The binder, a nanobody, covers a largely hydrophobic helical face of an ESAT-6-like protein from Actinomycetes, together with its N-terminal tail.

Target: MYQLDPAQANELGRKFGQQADVETTALIRDMNSSIHRMQGMIATLTAGVKGMDWKGRRATSFDNLWEGEFRPNMQRMQQAMTDFTPVLERLRAALKDAEAAMHAHARDTEAIDFAH

Starting nanobody: EVQLVESGGGLVQPGGSLRLSCAASGFTFDFSLQIGWVRRAPGKGEELVAYLYNLINLTWYADSVKGRFTISADISKNTAYLQMNSLRVEDTAVYYCARPKDPGRFPTTLDYWGQGTLVTVSS

Predicted complex (target, then binder):
Amino acid sequence: MYQLDPAQANELGRKFGQQADVETTALIRDMNSSIHRMQGMIATLTAGVKGMDWKGRRATSFDNLWEGEFRPNMQRMQQAMTDFTPVLERLRAALKDAEAAMHAHARDTEAIDFAH
Amino acid sequence: EVQLVESGGGLVQPGGSLRLSCAASGFTFDFSLQIGWVRRAPGKGEELVAYLYNLINLTWYADSVKGRFTISADISKNTAYLQMNSLRVEDTAVYYCARPKDPGRFPTTLDYWGQGTLVTVSS
């Protein structure tokens, strides 16, 4: 069995903390921003399509593509991103717990070494 | 039963390269793999030289090997690797791959070890 020494534990702790505080936090923020932008686009395009006074075949074809393909696929993508956000939040929390555990190990190992 | 088997060690000249392999049996690597490489030089204690937490692609290297060693894994082959470049006489050691007992957590220990593979760097 190999135990991390204090320097190794503190360096790994810093890497876990950086992953949580910078990389994972940025990803969560970017995903939430994208969810909001997609919701806005769906609402704007839906209102635009419903408000159009279109005539002829072109208007009918666009409405069929919008209702049959674009809107449902955009909504599915938005829902998938929304469902994945809690998974990212749990990952960030786990990385913070790992950071704390590494620093606690370093402190405990230093206390043992000092007593000897 | 969980086993790790190292291979790829041997005699190499300073400046040379070797790739060590760590094959797992009794369990299957997945995306949450945590694995490290520990070396034991003659008359010296154990040194963790590289660590991989695969889920977030987090790697760690000891200062003595940074820039020269690279840890990786191929989940589909159930195998981890240590690429060792620019080898020095000081890298002469038995190299072990090791994993924590509970891979679902961020452990401070590496509990399951292989038998090791000898790397000798000599002119």

Numbering is sequential along each chain and follows no antibody scheme. All structures here are modeled, so every effect on binding is a prediction rather than a measurement.

## Candidate 1

I56Y/F106M/T108I changes three binder residues. Ile56 touches target Gln19 and Leu95, and Phe106 meets Ala94 and Ala98. Thr108 rests on target Met102 and His105 and shares a backbone hydrogen bond with Leu4. In a word, the prediction is worse. No reliable pose emerges to explain why, and the starting nanobody remains the working design.

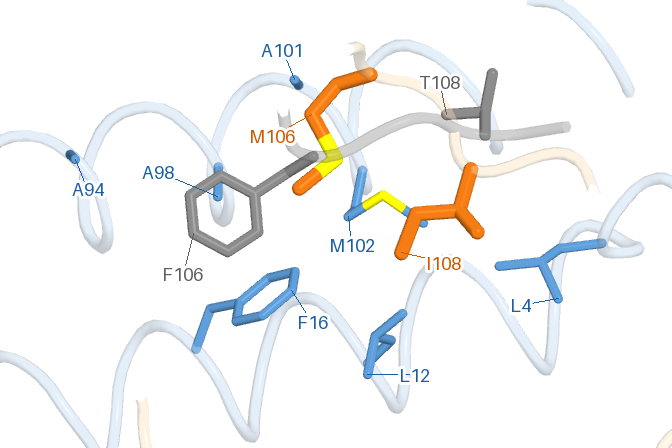
T108I and F106M (old side chains gray, new orange) with target residues in blue, including Leu4, Ala98 and Met102. Throughout, dashed lines are the polar contacts of just the one model drawn; a bond that most other predictions lack is treated as absent in the text.

## Candidate 2

Before L58W/T59D/T109I, Leu58 lies against target Lys15 and Phe16, Thr59 grazes Lys15, and Thr109 touches Met1 and Gln3. This variant may well bind about as tightly as the working design, by prediction, and is not kept. Trp58 covers target Glu11, Leu12 and Lys15, partly replacing binder Trp60, while binder Lys66 loses its salt bridge to Glu11. Gains and losses may cancel.

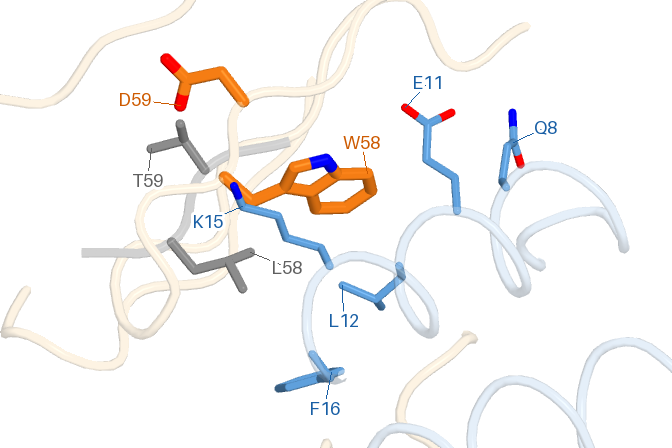
L58W and T59D with target Glu11, Leu12, Lys15 and Phe16.

## Candidate 3

I56V shortens the CDR2 side chain touching target Gln19 and Leu95. This binder is predicted to bind more strongly and becomes the working design. Val56 keeps both contacts and adds target Leu91, while binder Tyr51 reaches target Leu12. The smaller group probably lets the loop settle closer.

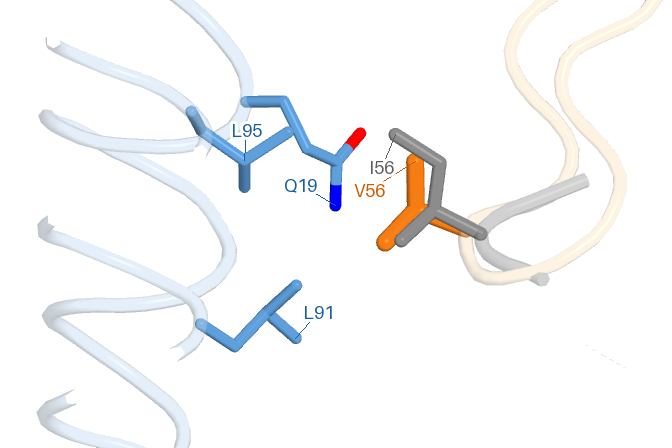
I56V with target Gln19, Leu91 and Leu95.

## Candidate 4

L110W enlarges a CDR3 residue whose backbone pairs with target Tyr2. The predicted effect, in a word, is neutral, so Leu110 stays. Trp110 keeps that hydrogen bond and leans on Tyr2, suggesting that the backbone pairing matters more than extra bulk.

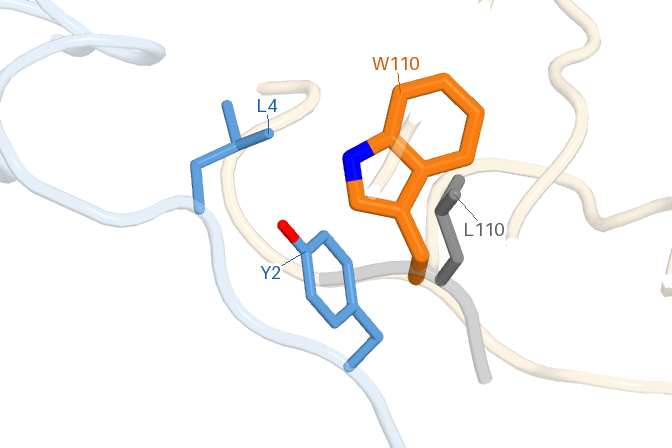
L110W with target Tyr2 and Leu4.

## Candidate 5

L58K/L110I replaces the leucine on target Lys15 and Phe16 and the one paired with Tyr2. The variant is expected to bind far less tightly than the working design and is dropped. Its placement is uncertain. A positive charge beside target Lys15 could be unfavorable, but neither change is isolated.

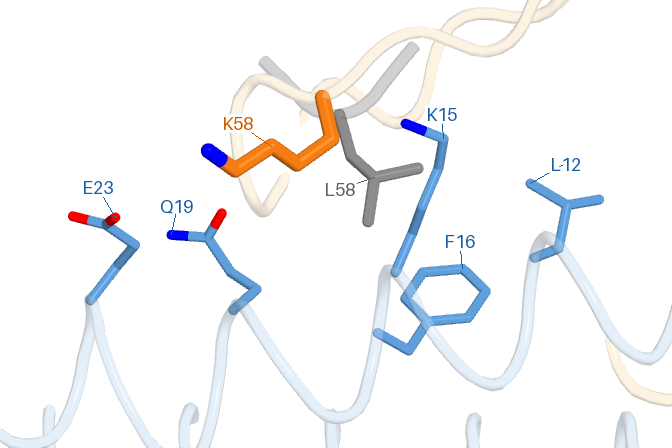
L58K, overlaid on the earlier design's pose, with target Lys15, Phe16 and Gln19.

## Candidate 6

V56S/L110W alters Val56, which touches target Gln19, Leu91 and Leu95, and Leu110, the partner of Tyr2. Computed binding is about as strong as that of the working design, which stands. Ser56 hydrogen-bonds to target Gln19 and still touches Leu91, and Trp110 again leans on Tyr2. Polar bonding may offset the lost hydrophobic contact.

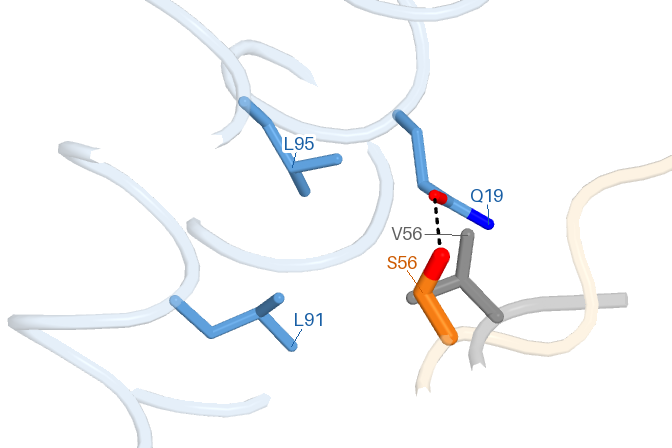
V56S with target Gln19, Leu91 and Leu95.

## Candidate 7

T59N replaces a threonine that only brushes target Lys15. Summed up, the prediction is far worse, and Thr59 stays. Without a dependable pose, contacts offer no explanation. The branched threonine may support the local backbone shape.

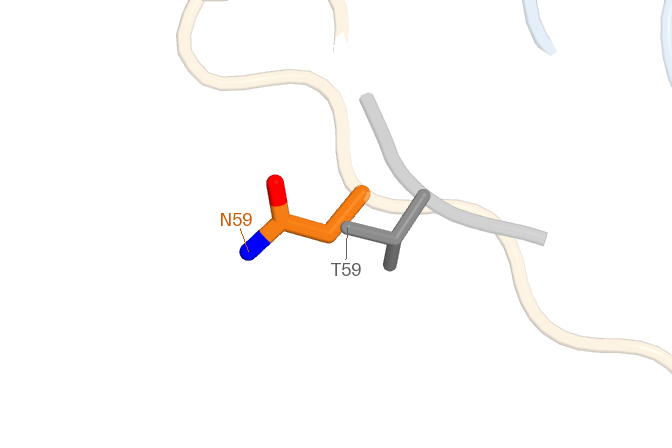
T59N, with no target residue near enough to draw.

## Candidate 8

P107I replaces a CDR3 proline in glancing contact with target Met102. Taken alone, it is predicted to tighten binding and joins the working design. Ile107 also just grazes Met102, but binder Tyr53 gains target Leu95, so the benefit may be indirect.

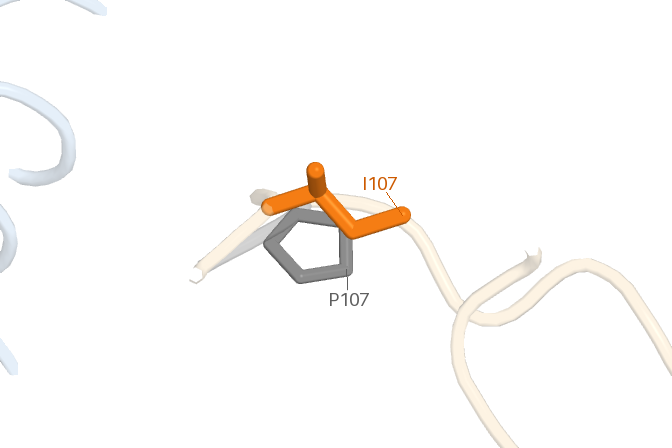
P107I, with no target residue within drawing range.

## Candidate 9

T109F puts a ring where threonine touches target Met1 and Gln3. On evaluation, predicted binding roughly matches the working design, and the change is set aside. Phe109 touches the same residues, so the ring apparently adds little.

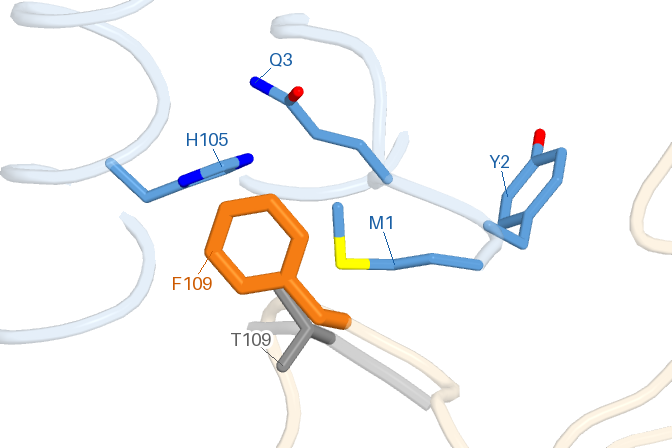
T109F with target Met1, Tyr2, Gln3 and His105.

## Candidate 10

V56I restores isoleucine where valine now touches target Gln19 and Leu91. The predicted verdict is far worse, so Val56 stays. Ile56 adds target Leu95, but binder Tyr53 loses it, and backbone hydrogen bonds vanish from Thr59 to target Lys15 and from Thr108 to target Leu4. The extra carbon may push the binder out of place.

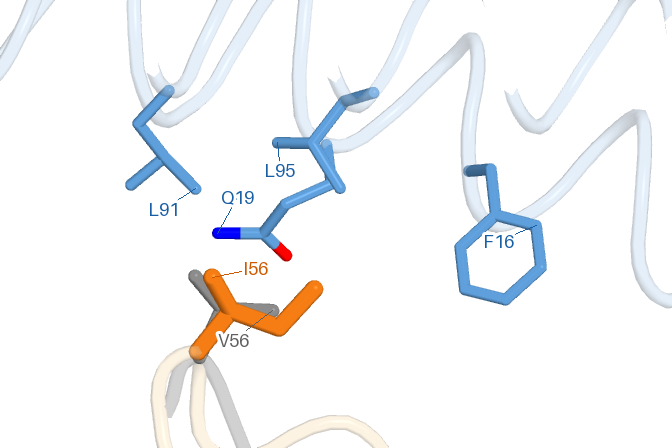
V56I with target Phe16, Gln19, Leu91 and Leu95.

## Candidate 11

T108P/T109F changes neighbors in CDR3. Thr108 touches target Leu4, Met102 and His105, hydrogen-bonding to Leu4 and His105, while Thr109 meets Met1 and Gln3. The pair is expected to bind more tightly than the working design, and both changes carry forward. Pro108 loses the His105 hydrogen bond but still touches His105 and Met102 and pairs with Leu4. Phe109 keeps the old contacts. Since T109F alone is neutral, proline probably helps by stiffening the loop, perhaps in concert with Phe109.

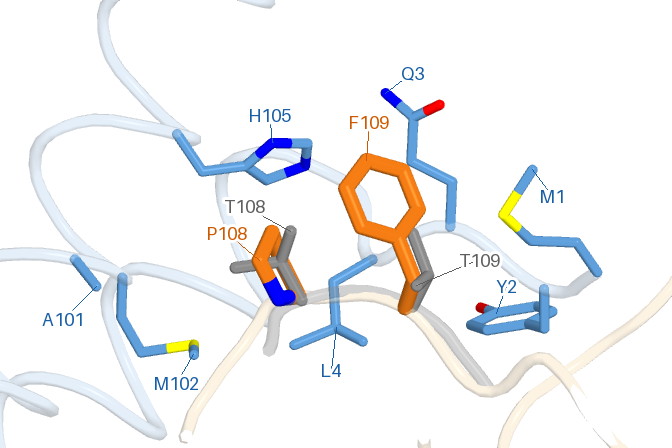
T108P and T109F with target Met1, Gln3, Leu4, Met102 and His105.

## Candidate 12

I107P returns proline where isoleucine skims target Met102. This binder is modeled as binding more weakly than the working design and is dropped. Pro107 rests on target Leu12 and Met102, but Pro108 and Leu110 lose their backbone bonds to target Leu4 and Tyr2. That loss probably outweighs the new contacts.

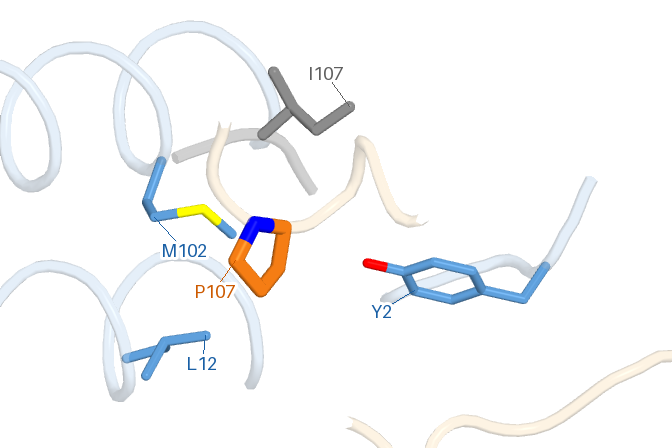
I107P with target Tyr2, Leu12 and Met102.

## Candidate 13

Before V56L/L110M/D111F, Val56 touches target Gln19 and Leu91, Leu110 pairs with Tyr2, and Asp111 meets Met1. In short, the prediction is far worse, and nothing is kept. Leu56 adds target Leu95, Met110 moves to Met1 and Gln3, and Phe111 takes over the Tyr2 pairing. Pro108 loses its bond to target Leu4. The tail seems to slip out of register, though bulk at binder position 56 may also contribute.

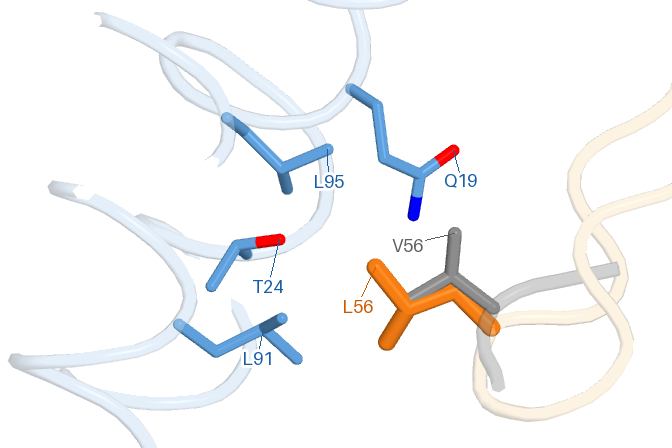
V56L with target Gln19, Thr24, Leu91 and Leu95.

## Candidate 14

S32D/D102E/I107P alters binder Ser32 and Asp102, which lack lasting target contacts, and Ile107, which grazes target Met102. Taken together, the changes are predicted to tighten binding, giving a new working design. Asp32 and Glu102 still make no stable contact. Pro107 now lies on target Ala101 and His105, and Phe106 gains Met102, although Pro108 loses its Leu4 bond. I107P alone is worse, so the acidic changes may act indirectly on loop shape.

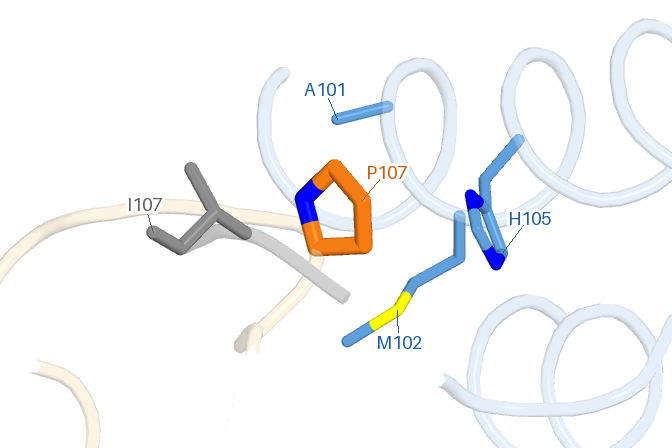
I107P with target Ala101, Met102 and His105.

## Candidate 15

L58F places a ring where leucine sits against target Lys15 and Phe16. Predicted binding is far weaker than for the working design, so Leu58 stays. No trustworthy pose results. Size alone is an unlikely cause, since tryptophan is tolerated alongside other changes in candidate 2.

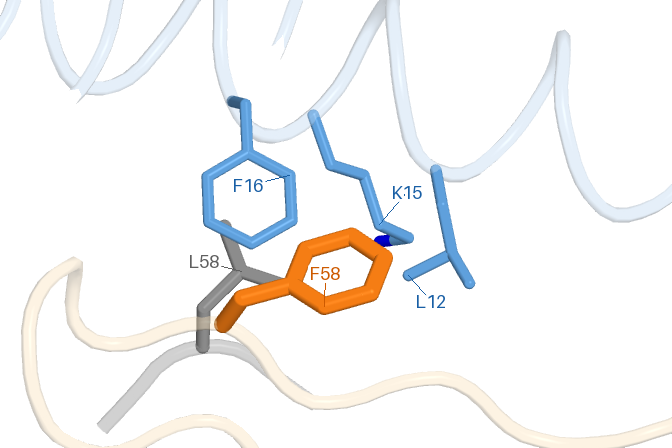
L58F, overlaid on the earlier design's pose, with target Leu12, Lys15 and Phe16.

## Candidate 16

Y53W enlarges the aromatic residue touching target Phe16. The prediction comes down to far worse, and Tyr53 stays. Trp53 keeps Phe16 and adds Leu95, but Trp60 loses its hydrogen bond to target Glu11 and Phe106 leaves Met102. The larger ring may dislodge other parts of the interface.

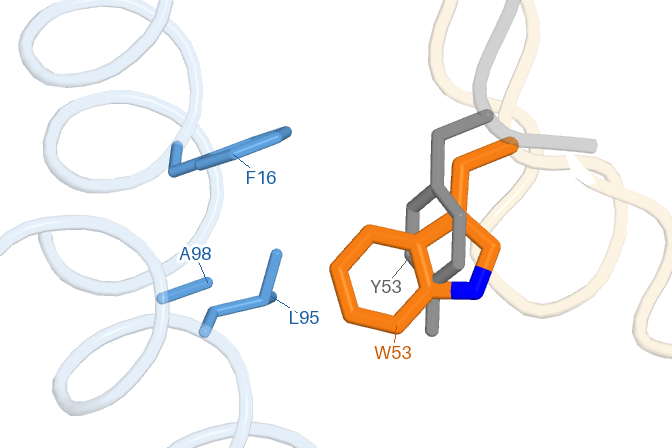
Y53W with target Phe16, Leu95 and Ala98.

## Candidate 17

T59D introduces a negative charge where threonine brushes target Lys15. Taken alone, it is expected to bind less tightly than the working design and is not kept. Asp59 makes a backbone hydrogen bond to Lys15, which binder Trp60 now also touches. These gains do not explain the result. As with asparagine, threonine's backbone preference may be missed.

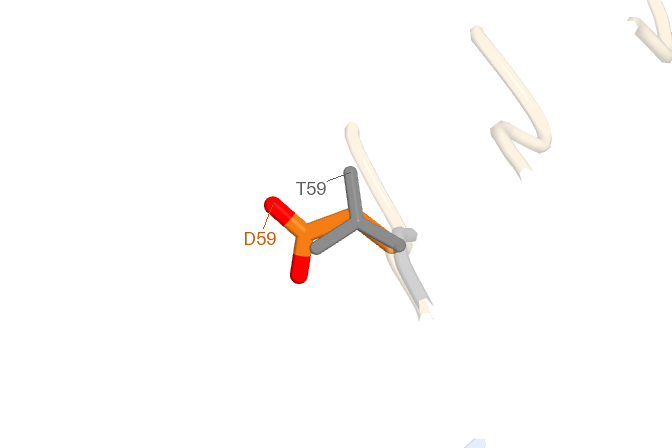
T59D, with no target residue close enough to show.

## Overall best design

Candidate 14 is the best overall, carrying S32D/I56V/D102E/T108P/T109F relative to the start. It is predicted to bind far better than the starting nanobody, with moderate confidence in the modeled interface.

Final sequence: EVQLVESGGGLVQPGGSLRLSCAASGFTFDFDLQIGWVRRAPGKGEELVAYLYNLVNLTWYADSVKGRFTISADISKNTAYLQMNSLRVEDTAVYYCARPKEPGRFPPFLDYWGQGTLVTVSS

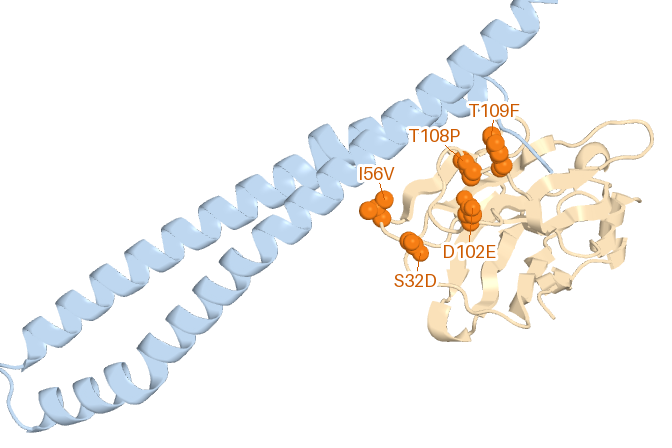
The final complex, target pale blue and binder pale orange, with side chains that differ from the start as orange spheres.

On the target helices, the predictions favor closely fitted hydrophobic side chains. Binder Tyr53 and Leu58 cover target Phe16, and Tyr51 and Trp60 cover Leu12. Binder Trp60 and Lys66 give target Glu11 a hydrogen bond and a salt bridge. Position 56 suits a small residue, with valine favored over isoleucine and serine tolerated alongside L110W.

In CDR3, they favor Phe106, Pro107 and Pro108 against the target stretch from Ala98 to His105, although Pro107 beats isoleucine only in the company of Asp32 and Glu102. The target tail calls for backbone pairing between binder position 110 and Tyr2, with framework Val38, Glu46, Leu48 and Trp113 around that tyrosine. Larger rings at 109 or 110 add little alone.

The predictions argue against enlarging Val56, placing tryptophan at 53 or phenylalanine at 58, replacing Thr59 with asparagine or aspartate, and shifting the register of the tail pairing.